Student: One isoleucine stands out on a helix of our target, a phage transcriptional regulator of the RinA family. How does the starting nanobody meet it?

Target sequence: MRSYNDYEKTVYGYLRNYHQFKGQLASLRIEIEGVEEQIRSIGDAKISKYGDAPIGGYDELSEVERAVVRRMKLEGRLPILRENYIRIQTLLRRIDNALQMMGDAHRTILCRKFIDGERWYQVAQATGYSERSCQYLAQEGIRTLAQMMFPEAGGGQRSLDFVFLGGCG

Starting nanobody: QVQLVESGGGLVQAGGSLRLSCAASGSSFSRYEMGWYRQAPGKQRDFLAVITSNGYTFYADSVKGRFTISRDNAKNTAYLQMNSLKVEDTAVYYCAAASESEPFRAYWGQGTQVTVSS

This is the structural model for those sequences.
Amino acid sequence: MRSYNDYEKTVYGYLRNYHQFKGQLASLRIEIEGVEEQIRSIGDAKISKYGDAPIGGYDELSEVERAVVRRMKLEGRLPILRENYIRIQTLLRRIDNALQMMGDAHRTILCRKFIDGERWYQVAQATGYSERSCQYLAQEGIRTLAQMMFPEAGGGQRSLDFVFLGGCG
Amino acid sequence: QVQLVESGGGLVQAGGSLRLSCAASGSSFSRYEMGWYRQAPGKQRDFLAVITSNGYTFYADSVKGRFTISRDNAKNTAYLQMNSLKVEDTAVYYCAAASESEPFRAYWGQGTQVTVSS
Repeated sequence: MRSYNDYEKTVYGYLRNYHQFKGQLASLRIEIEGVEEQIRSIGDAKISKYGDAPIGGYDELSEVERAVVRRMKLEGRLPILRENYIRIQTLLRRIDNALQMMGDAHRTILCRKFIDGERWYQVAQATGYSERSCQYLAQEGIRTLAQMMFPEAGGGQRSLDFVFLGGCG
Repeated sequence: QVQLVESGGGLVQAGGSLRLSCAASGSSFSRYEMGWYRQAPGKQRDFLAVITSNGYTFYADSVKGRFTISRDNAKNTAYLQMNSLKVEDTAVYYCAAASESEPFRAYWGQGTQVTVSS
């Protein structure tokens, strides 16, 4: 088998962290919705309550000031959460698309071994290959995945017209 | 749609353990990712742990090794086992659910208070 390179190390790391990326995306999805709801809740309650001039001044202004500060904190947080979500979602989409374009043997071996953490004997049983053949196919699969995700020529375009289903689904 | 109810909160001494439960009703529980979050007074709501529909877990660095999220699809329940509790773990703990098939929709419980005394 050929020497490992930096792109192959990178895609290997992507596969090993695939479920961690899924978990991060899940947590961000939940948190973004929660922050958006909190912002809406603060705005609606405070605007409707203080339409008229308040009596007792300081207590009412302090409540408005605290609400404004809390809302500003949430509004400042939201773009950061959304940027992180998009970055991880884009990476997962790239991984999934590349896996879908691979041959079935390579895809199955990469998913079972590096994403799901199965032992080589389990991968061999699932695919019908020997353990040694699974290891060779895995190395070949990593190289292929790196080439798909980081084209060396810079001008390589995928010309295949396929309808693809999800990656390891 | 899903409704979530947390339970298991309370008062516990530092170094102690507590198990939170999140009972779900409504739509099929097995399709949801389940998460635990907490909010201390005056602070932002913080992520703690999430478990995907396939059972994979992800933890915040601050609780890794001390907290364990799990799920029992037969009982429509998610759990948060909290060990080696510290005073700074004092907060209202929230359960949340979301699904990839319902993007940008999340469901939240009303929260359960956890208080850790020194």

Tutor: That is target I30, numbering each chain sequentially rather than by an antibody scheme. Binder Y37, A96, A98, A106 and W108 surround it. The binder's CDR2 loop lies against target H19, G23, Q24 and S27, while binder E33 and E100 form salt bridges with target R29 and K22, respectively. All structures and binding effects here are computed rather than measured, and may be mistaken. Each variant is compared with the parent sequence, the best design so far.

Student: What does E33F+F58W do?

Tutor: Binder E33, in CDR1, rests on target A26 besides pairing with R29, and F58, in CDR2, covers target G23 and Q24. The variant scores far below the parent sequence. No reliable complex emerges, so its contacts are unknown. Losing the salt bridge or adding bulk could be responsible.

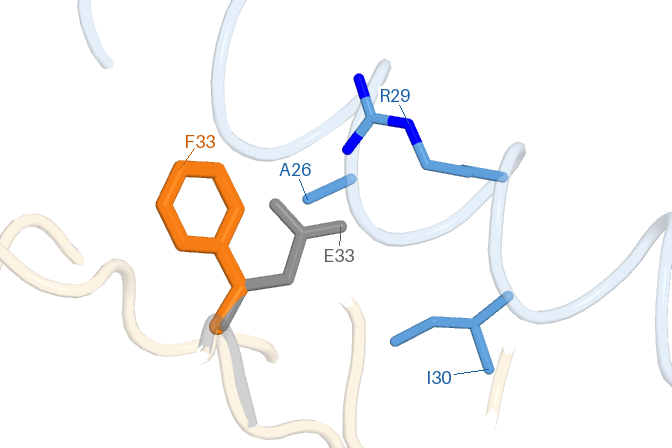
E33F is shown near target A26, R29 and I30, with the old side chain gray, the new one orange and target residues blue. These views use one predicted model apiece and draw its polar contacts as dashes; some don't hold up in repeat predictions, and the text doesn't count them.

Student: How about E33D+Y56G+F58N+R105K?

Tutor: Besides E33 and F58, this replaces CDR2's Y56, which leans on target H19, and CDR3's R105, which grazes target E33. It is predicted to impair binding. D33 keeps the salt bridge, but G56 lets go of H19 and N58 retains only target G23. Reduced CDR2 packing is the likely cost.

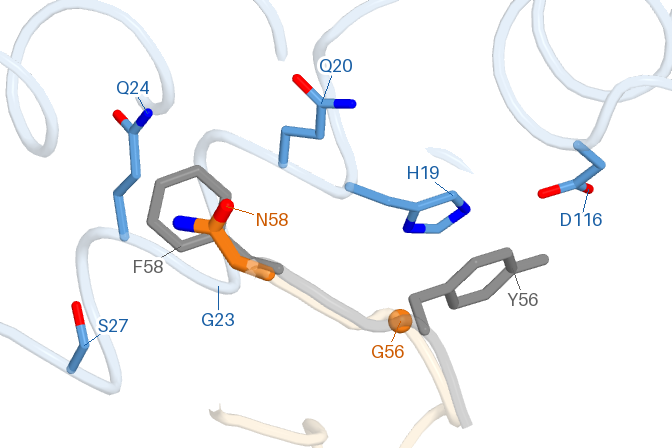
F58N and Y56G appear with target H19, G23 and Q24.

Student: And E33D+Y56G+F58N+S99L?

Tutor: Three swaps recur, joined by one at CDR3's S99, which just brushes target R29. This also scores below the parent sequence. L99 adds no firm contact and the same CDR2 packing disappears, which points toward the shared swaps without separating them.

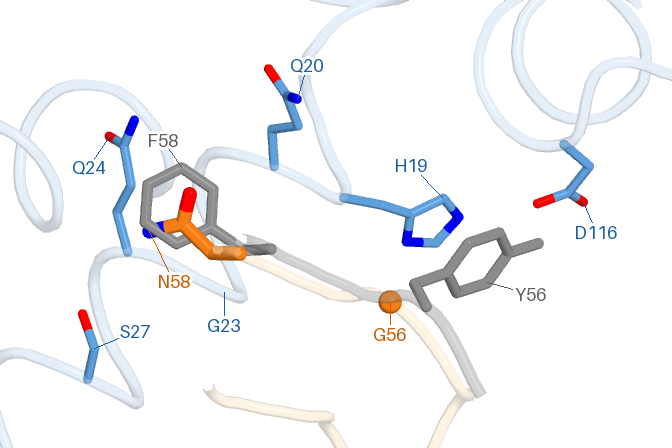
Target H19, Q20, G23 and Q24 are drawn around F58N and Y56G.

Student: What happens with E33Q+F58M+E100M+F104L?

Tutor: Binder E33 and E100 supply the salt bridges, F58 covers target G23 and Q24, and CDR3's F104 skims target R29, E33 and Y85. The combination is predicted to impair binding severely, and its placement is uncertain. Neutralizing both acids opposite positive target residues is a plausible cause.

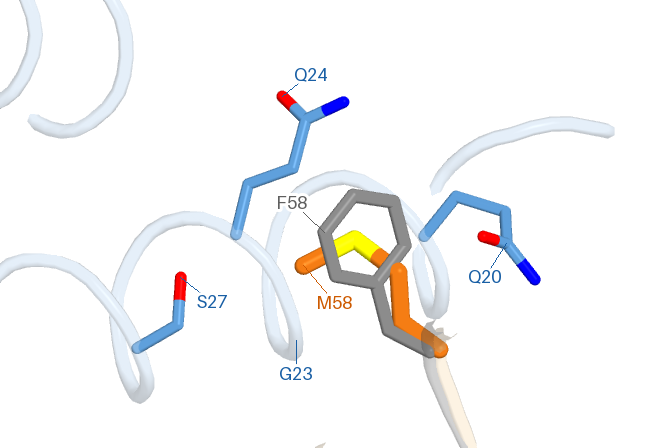
F58M is shown beside target Q20, G23, Q24 and S27.

Student: What about N54E+F58L, both in CDR2?

Tutor: N54 has no lasting target contact, while F58 lies over target G23 and Q24. The pair scores above the parent sequence and takes its place. L58 keeps those contacts and adds target Q20, and E54 lightly touches target K22. Glycine leaves a shallow spot on a helix that leucine may fit better than a flat ring, though the new negative charge could also contribute.

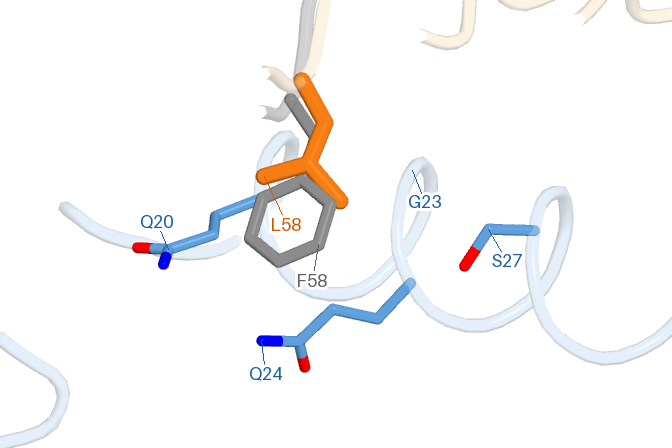
F58L appears against target Q20, G23, Q24 and S27.

Student: With those carried forward, how does A96V+A106T fare?

Tutor: Both CDR3 alanines sit against target I30, and A106 also meets target E33. The variant falls far below the parent sequence, with no trustworthy binding arrangement. Valine and threonine branch close to the backbone, so they may crowd the space that I30 occupies.

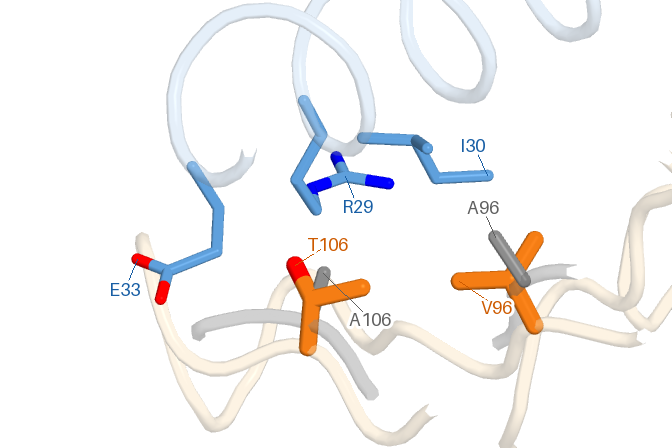
A106T and A96V are drawn with target R29, I30 and E33.

Student: What is predicted for T52Y+A97G+E100Q+A106Y?

Tutor: CDR2's T52 grazes target K22 and G23. In CDR3, A97 brushes target I30, E100 now only skims target R29, and A106 presses on target I30 and E33. These swaps are predicted to impair binding greatly. The complex is too uncertain to interpret, but two added tyrosines may simply not fit.

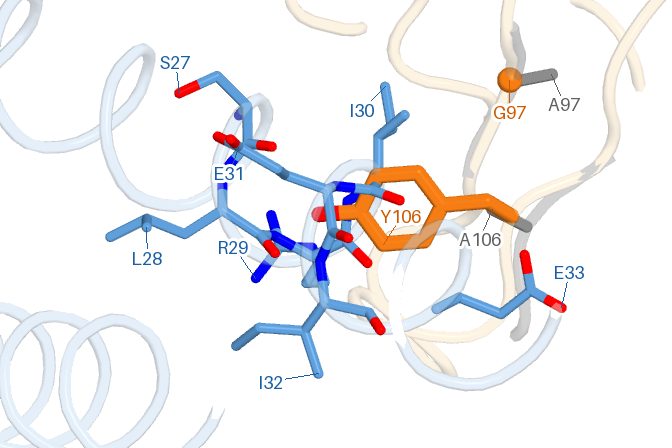
A106Y and A97G are shown along target S27 through E33.

Student: And Y56A+A98V?

Tutor: In the current parent sequence, Y56 rests on target H19 and hydrogen-bonds to it and to target D116. CDR3's A98 touches target I30. The variant scores far lower and cannot be placed reliably. Alanine lacks tyrosine's ring and hydroxyl, while valine adds bulk near I30, so either could matter.

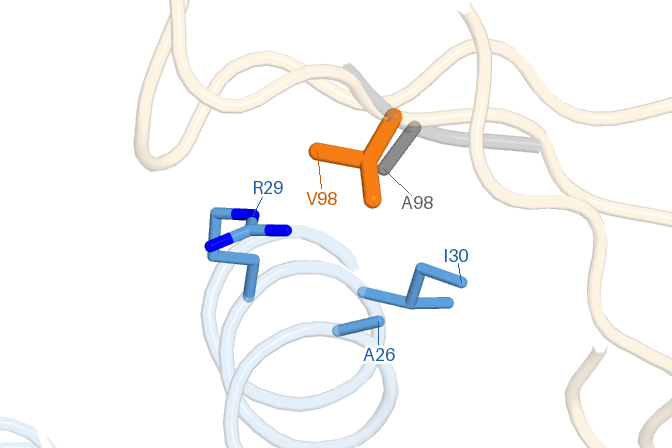
A98V appears near target A26, R29 and I30.

Student: What comes of E54W+Y56N?

Tutor: E54 has only a glancing contact with target K22, whereas Y56 engages target H19 and D116. The pair is predicted to impair binding sharply, leaving no dependable pose. Asparagine may be too short to replace the ring, or tryptophan may be hard to accommodate.

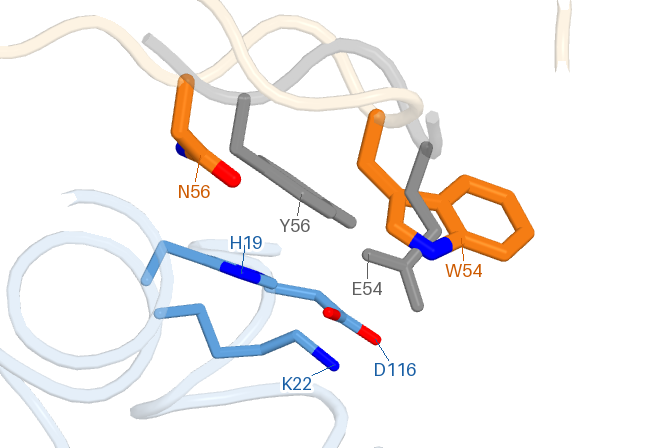
Y56N and E54W are drawn with target H19, K22 and D116.

Student: How does E33D+Y56H compare?

Tutor: Binder E33 meets target A26 and R29, and Y56 meets target H19 and D116. This is predicted to improve binding, and it becomes the parent sequence. D33 preserves the packing and salt bridge. H56 still lies against H19 and hydrogen-bonds to it, but loses the bond to D116. Keeping an acid and a polar ring may explain why the swaps are tolerated, but the contacts don't explain the gain.

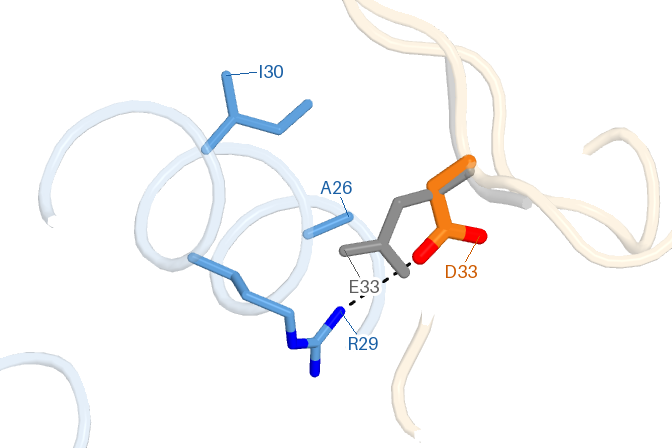
E33D is shown with target A26, R29 and I30.

Student: From there, what does A98S+S99P+P103D+R105K do to CDR3?

Tutor: A98 lies against target R29 and I30, S99 grazes R29, P103 has no stable contact, and R105 brushes target E33. The variant scores above the parent sequence, so all four swaps carry forward. S98 stays on I30 and hydrogen-bonds to R29, as does the backbone of P99. D103 and K105 remain largely uninvolved. Elsewhere, binder F104 settles against R29, and binder E102 gains a hydrogen bond to target Q89 and a salt bridge with target R93. Moving the proline may reshape the loop to offer the arginine more oxygen partners, but no swap is isolated.

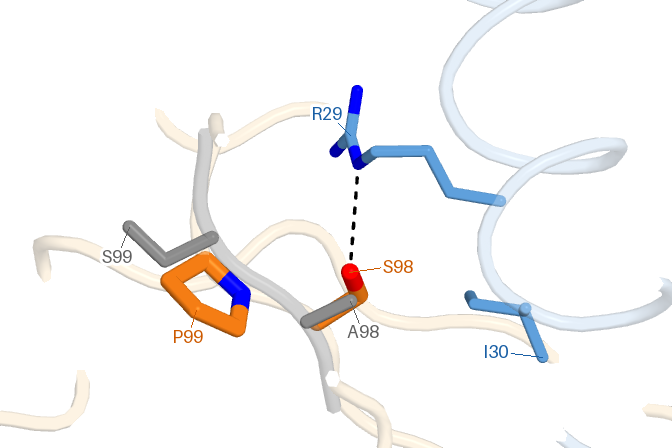
A98S and S99P appear beside target R29 and I30.

Student: What about H56G+L58N on that background?

Tutor: H56 holds target H19, and L58 covers target G23 and Q24. The swaps are predicted to impair binding. G56 loses its contact, N58 only skims the helix, and binder E102 loses its bond to target Q89. Binder E54 gains a salt bridge with target K22, apparently too little to offset the lost packing.

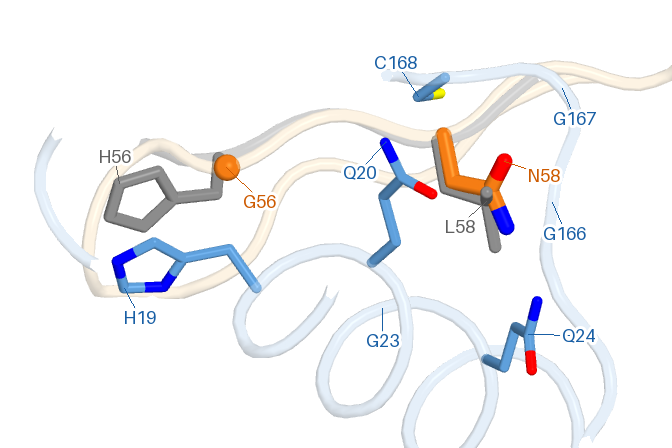
L58N and H56G are shown with target H19, Q20, G23 and Q24.

Student: And G35L+L58Y?

Tutor: G35, in CDR1, just reaches target I30, while L58 sits on target G23 and Q24. This lands far below the parent sequence, with no convincing pose. Both swaps add volume facing the helix, which may hold the surfaces apart.

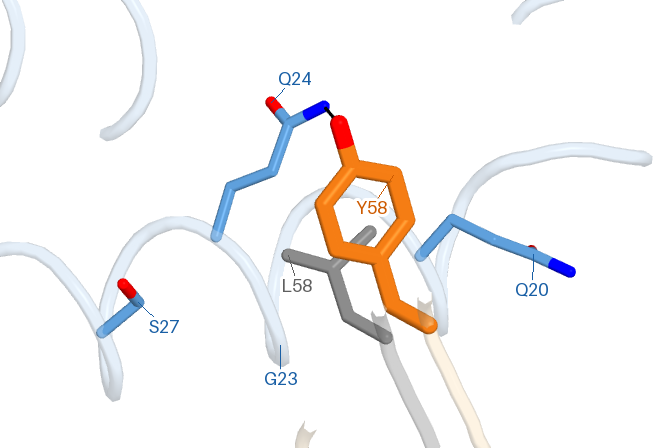
Target Q20, G23, Q24 and S27 are drawn beside L58Y.

Student: What is the effect of T52Y+E54R?

Tutor: Both make only faint contact, T52 with target G23 and E54 now with target H19. Yet the pair is predicted to impair binding heavily, and the new contacts are unclear. Both variants containing T52Y fare badly, suggesting limited room, although arginine near target K22 might also be repelled.

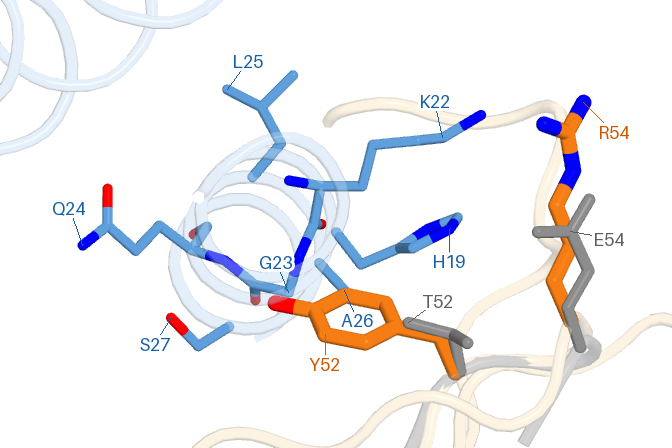
T52Y and E54R appear with target H19, K22 and G23.

Student: How does A96S+S98T+F104M+K105L do?

Tutor: A96 and S98 touch target I30, with S98 also bonding to target R29. F104 lies against target R29, I32 and Y85, and K105 grazes target E33. The variant scores far below the parent sequence and has no settled placement. Branching at position 98 or losing the ring at 104 might disturb the loop's fit.

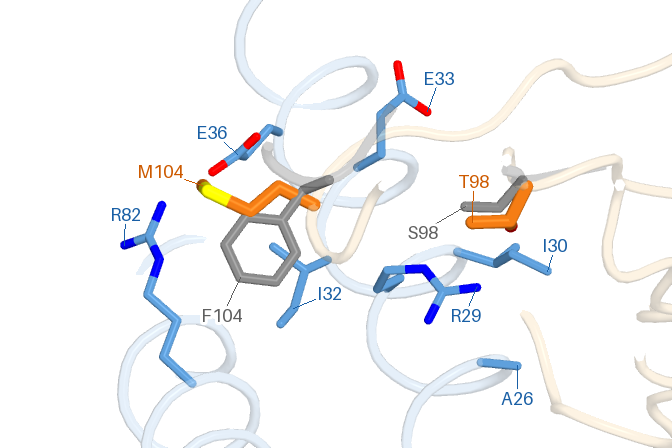
F104M and S98T are shown near target R29, I30, I32 and E33.

Student: What about G35R+H56L+A96I+S98F?

Tutor: G35, A96 and S98 all border target I30, while S98 and H56 hydrogen-bond to target R29 and H19, respectively. This set is predicted to impair binding greatly, with no credible complex. Three larger side chains may overfill the space around I30, and neither leucine nor phenylalanine can supply those side-chain bonds.

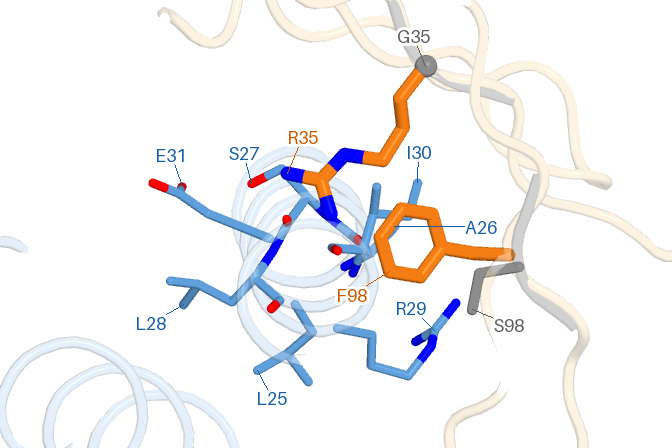
S98F and G35R are drawn along target L25 through E31.

Student: And H56N+F104W?

Tutor: H56 engages target H19, and F104 rests against target R29, I32 and Y85. The pair scores far below the parent sequence, and its pose is unresolved. Asparagine can hydrogen-bond but offers less packing surface than histidine, while tryptophan may be too large for phenylalanine's place. Either could account for the drop.

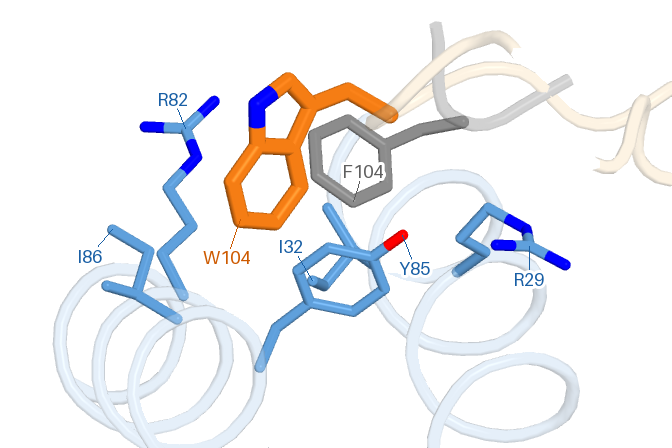
F104W appears among target R29, I32, R82, Y85 and I86.

Student: Which design comes out best overall?

Tutor: The one carrying E33D+N54E+Y56H+F58L+A98S+S99P+P103D+R105K. It scores far above the starting nanobody, and its interface is predicted with confidence.

Final nanobody: QVQLVESGGGLVQAGGSLRLSCAASGSSFSRYDMGWYRQAPGKQRDFLAVITSEGHTLYADSVKGRFTISRDNAKNTAYLQMNSLKVEDTAVYYCAASPESEDFKAYWGQGTQVTVSS

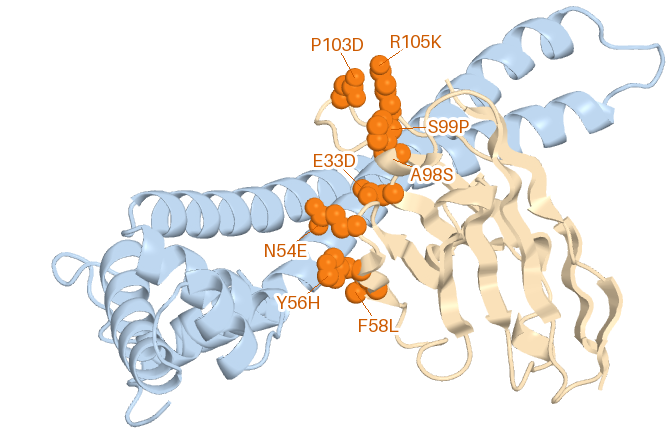
The whole final complex shows the target in pale blue and the binder in pale orange, with side chains that differ from the start as orange spheres.

Student: So what does this target want from a binder?

Tutor: The predictions favor a snug hollow for target I30, with small residues at binder positions 35, 96, 98 and 106 and the framework aromatics Y37 and W108 alongside. Binder F47, V50 and Q44 extend the contact to target S27, G23 and R77, respectively, though none of these five larger residues is varied.

For target R29, they favor an acid at binder position 33, hydrogen bonds from S98 and the backbone of P99, and the ring of F104, which also reaches target I32 and Y85. Binder E100 and E102 add salt bridges to target K22 and R93. In CDR2, they favor a hydrogen-bonding ring at position 56 against target H19, and a moderately sized hydrophobic residue such as leucine at 58 over target G23 and Q24.

They disfavor variants that add bulk around I30 or at binder position 52, remove the acid at 33, replace F104, or strip the packing from 56 and 58. Since every variant combines swaps, each preference for a single position remains an inference.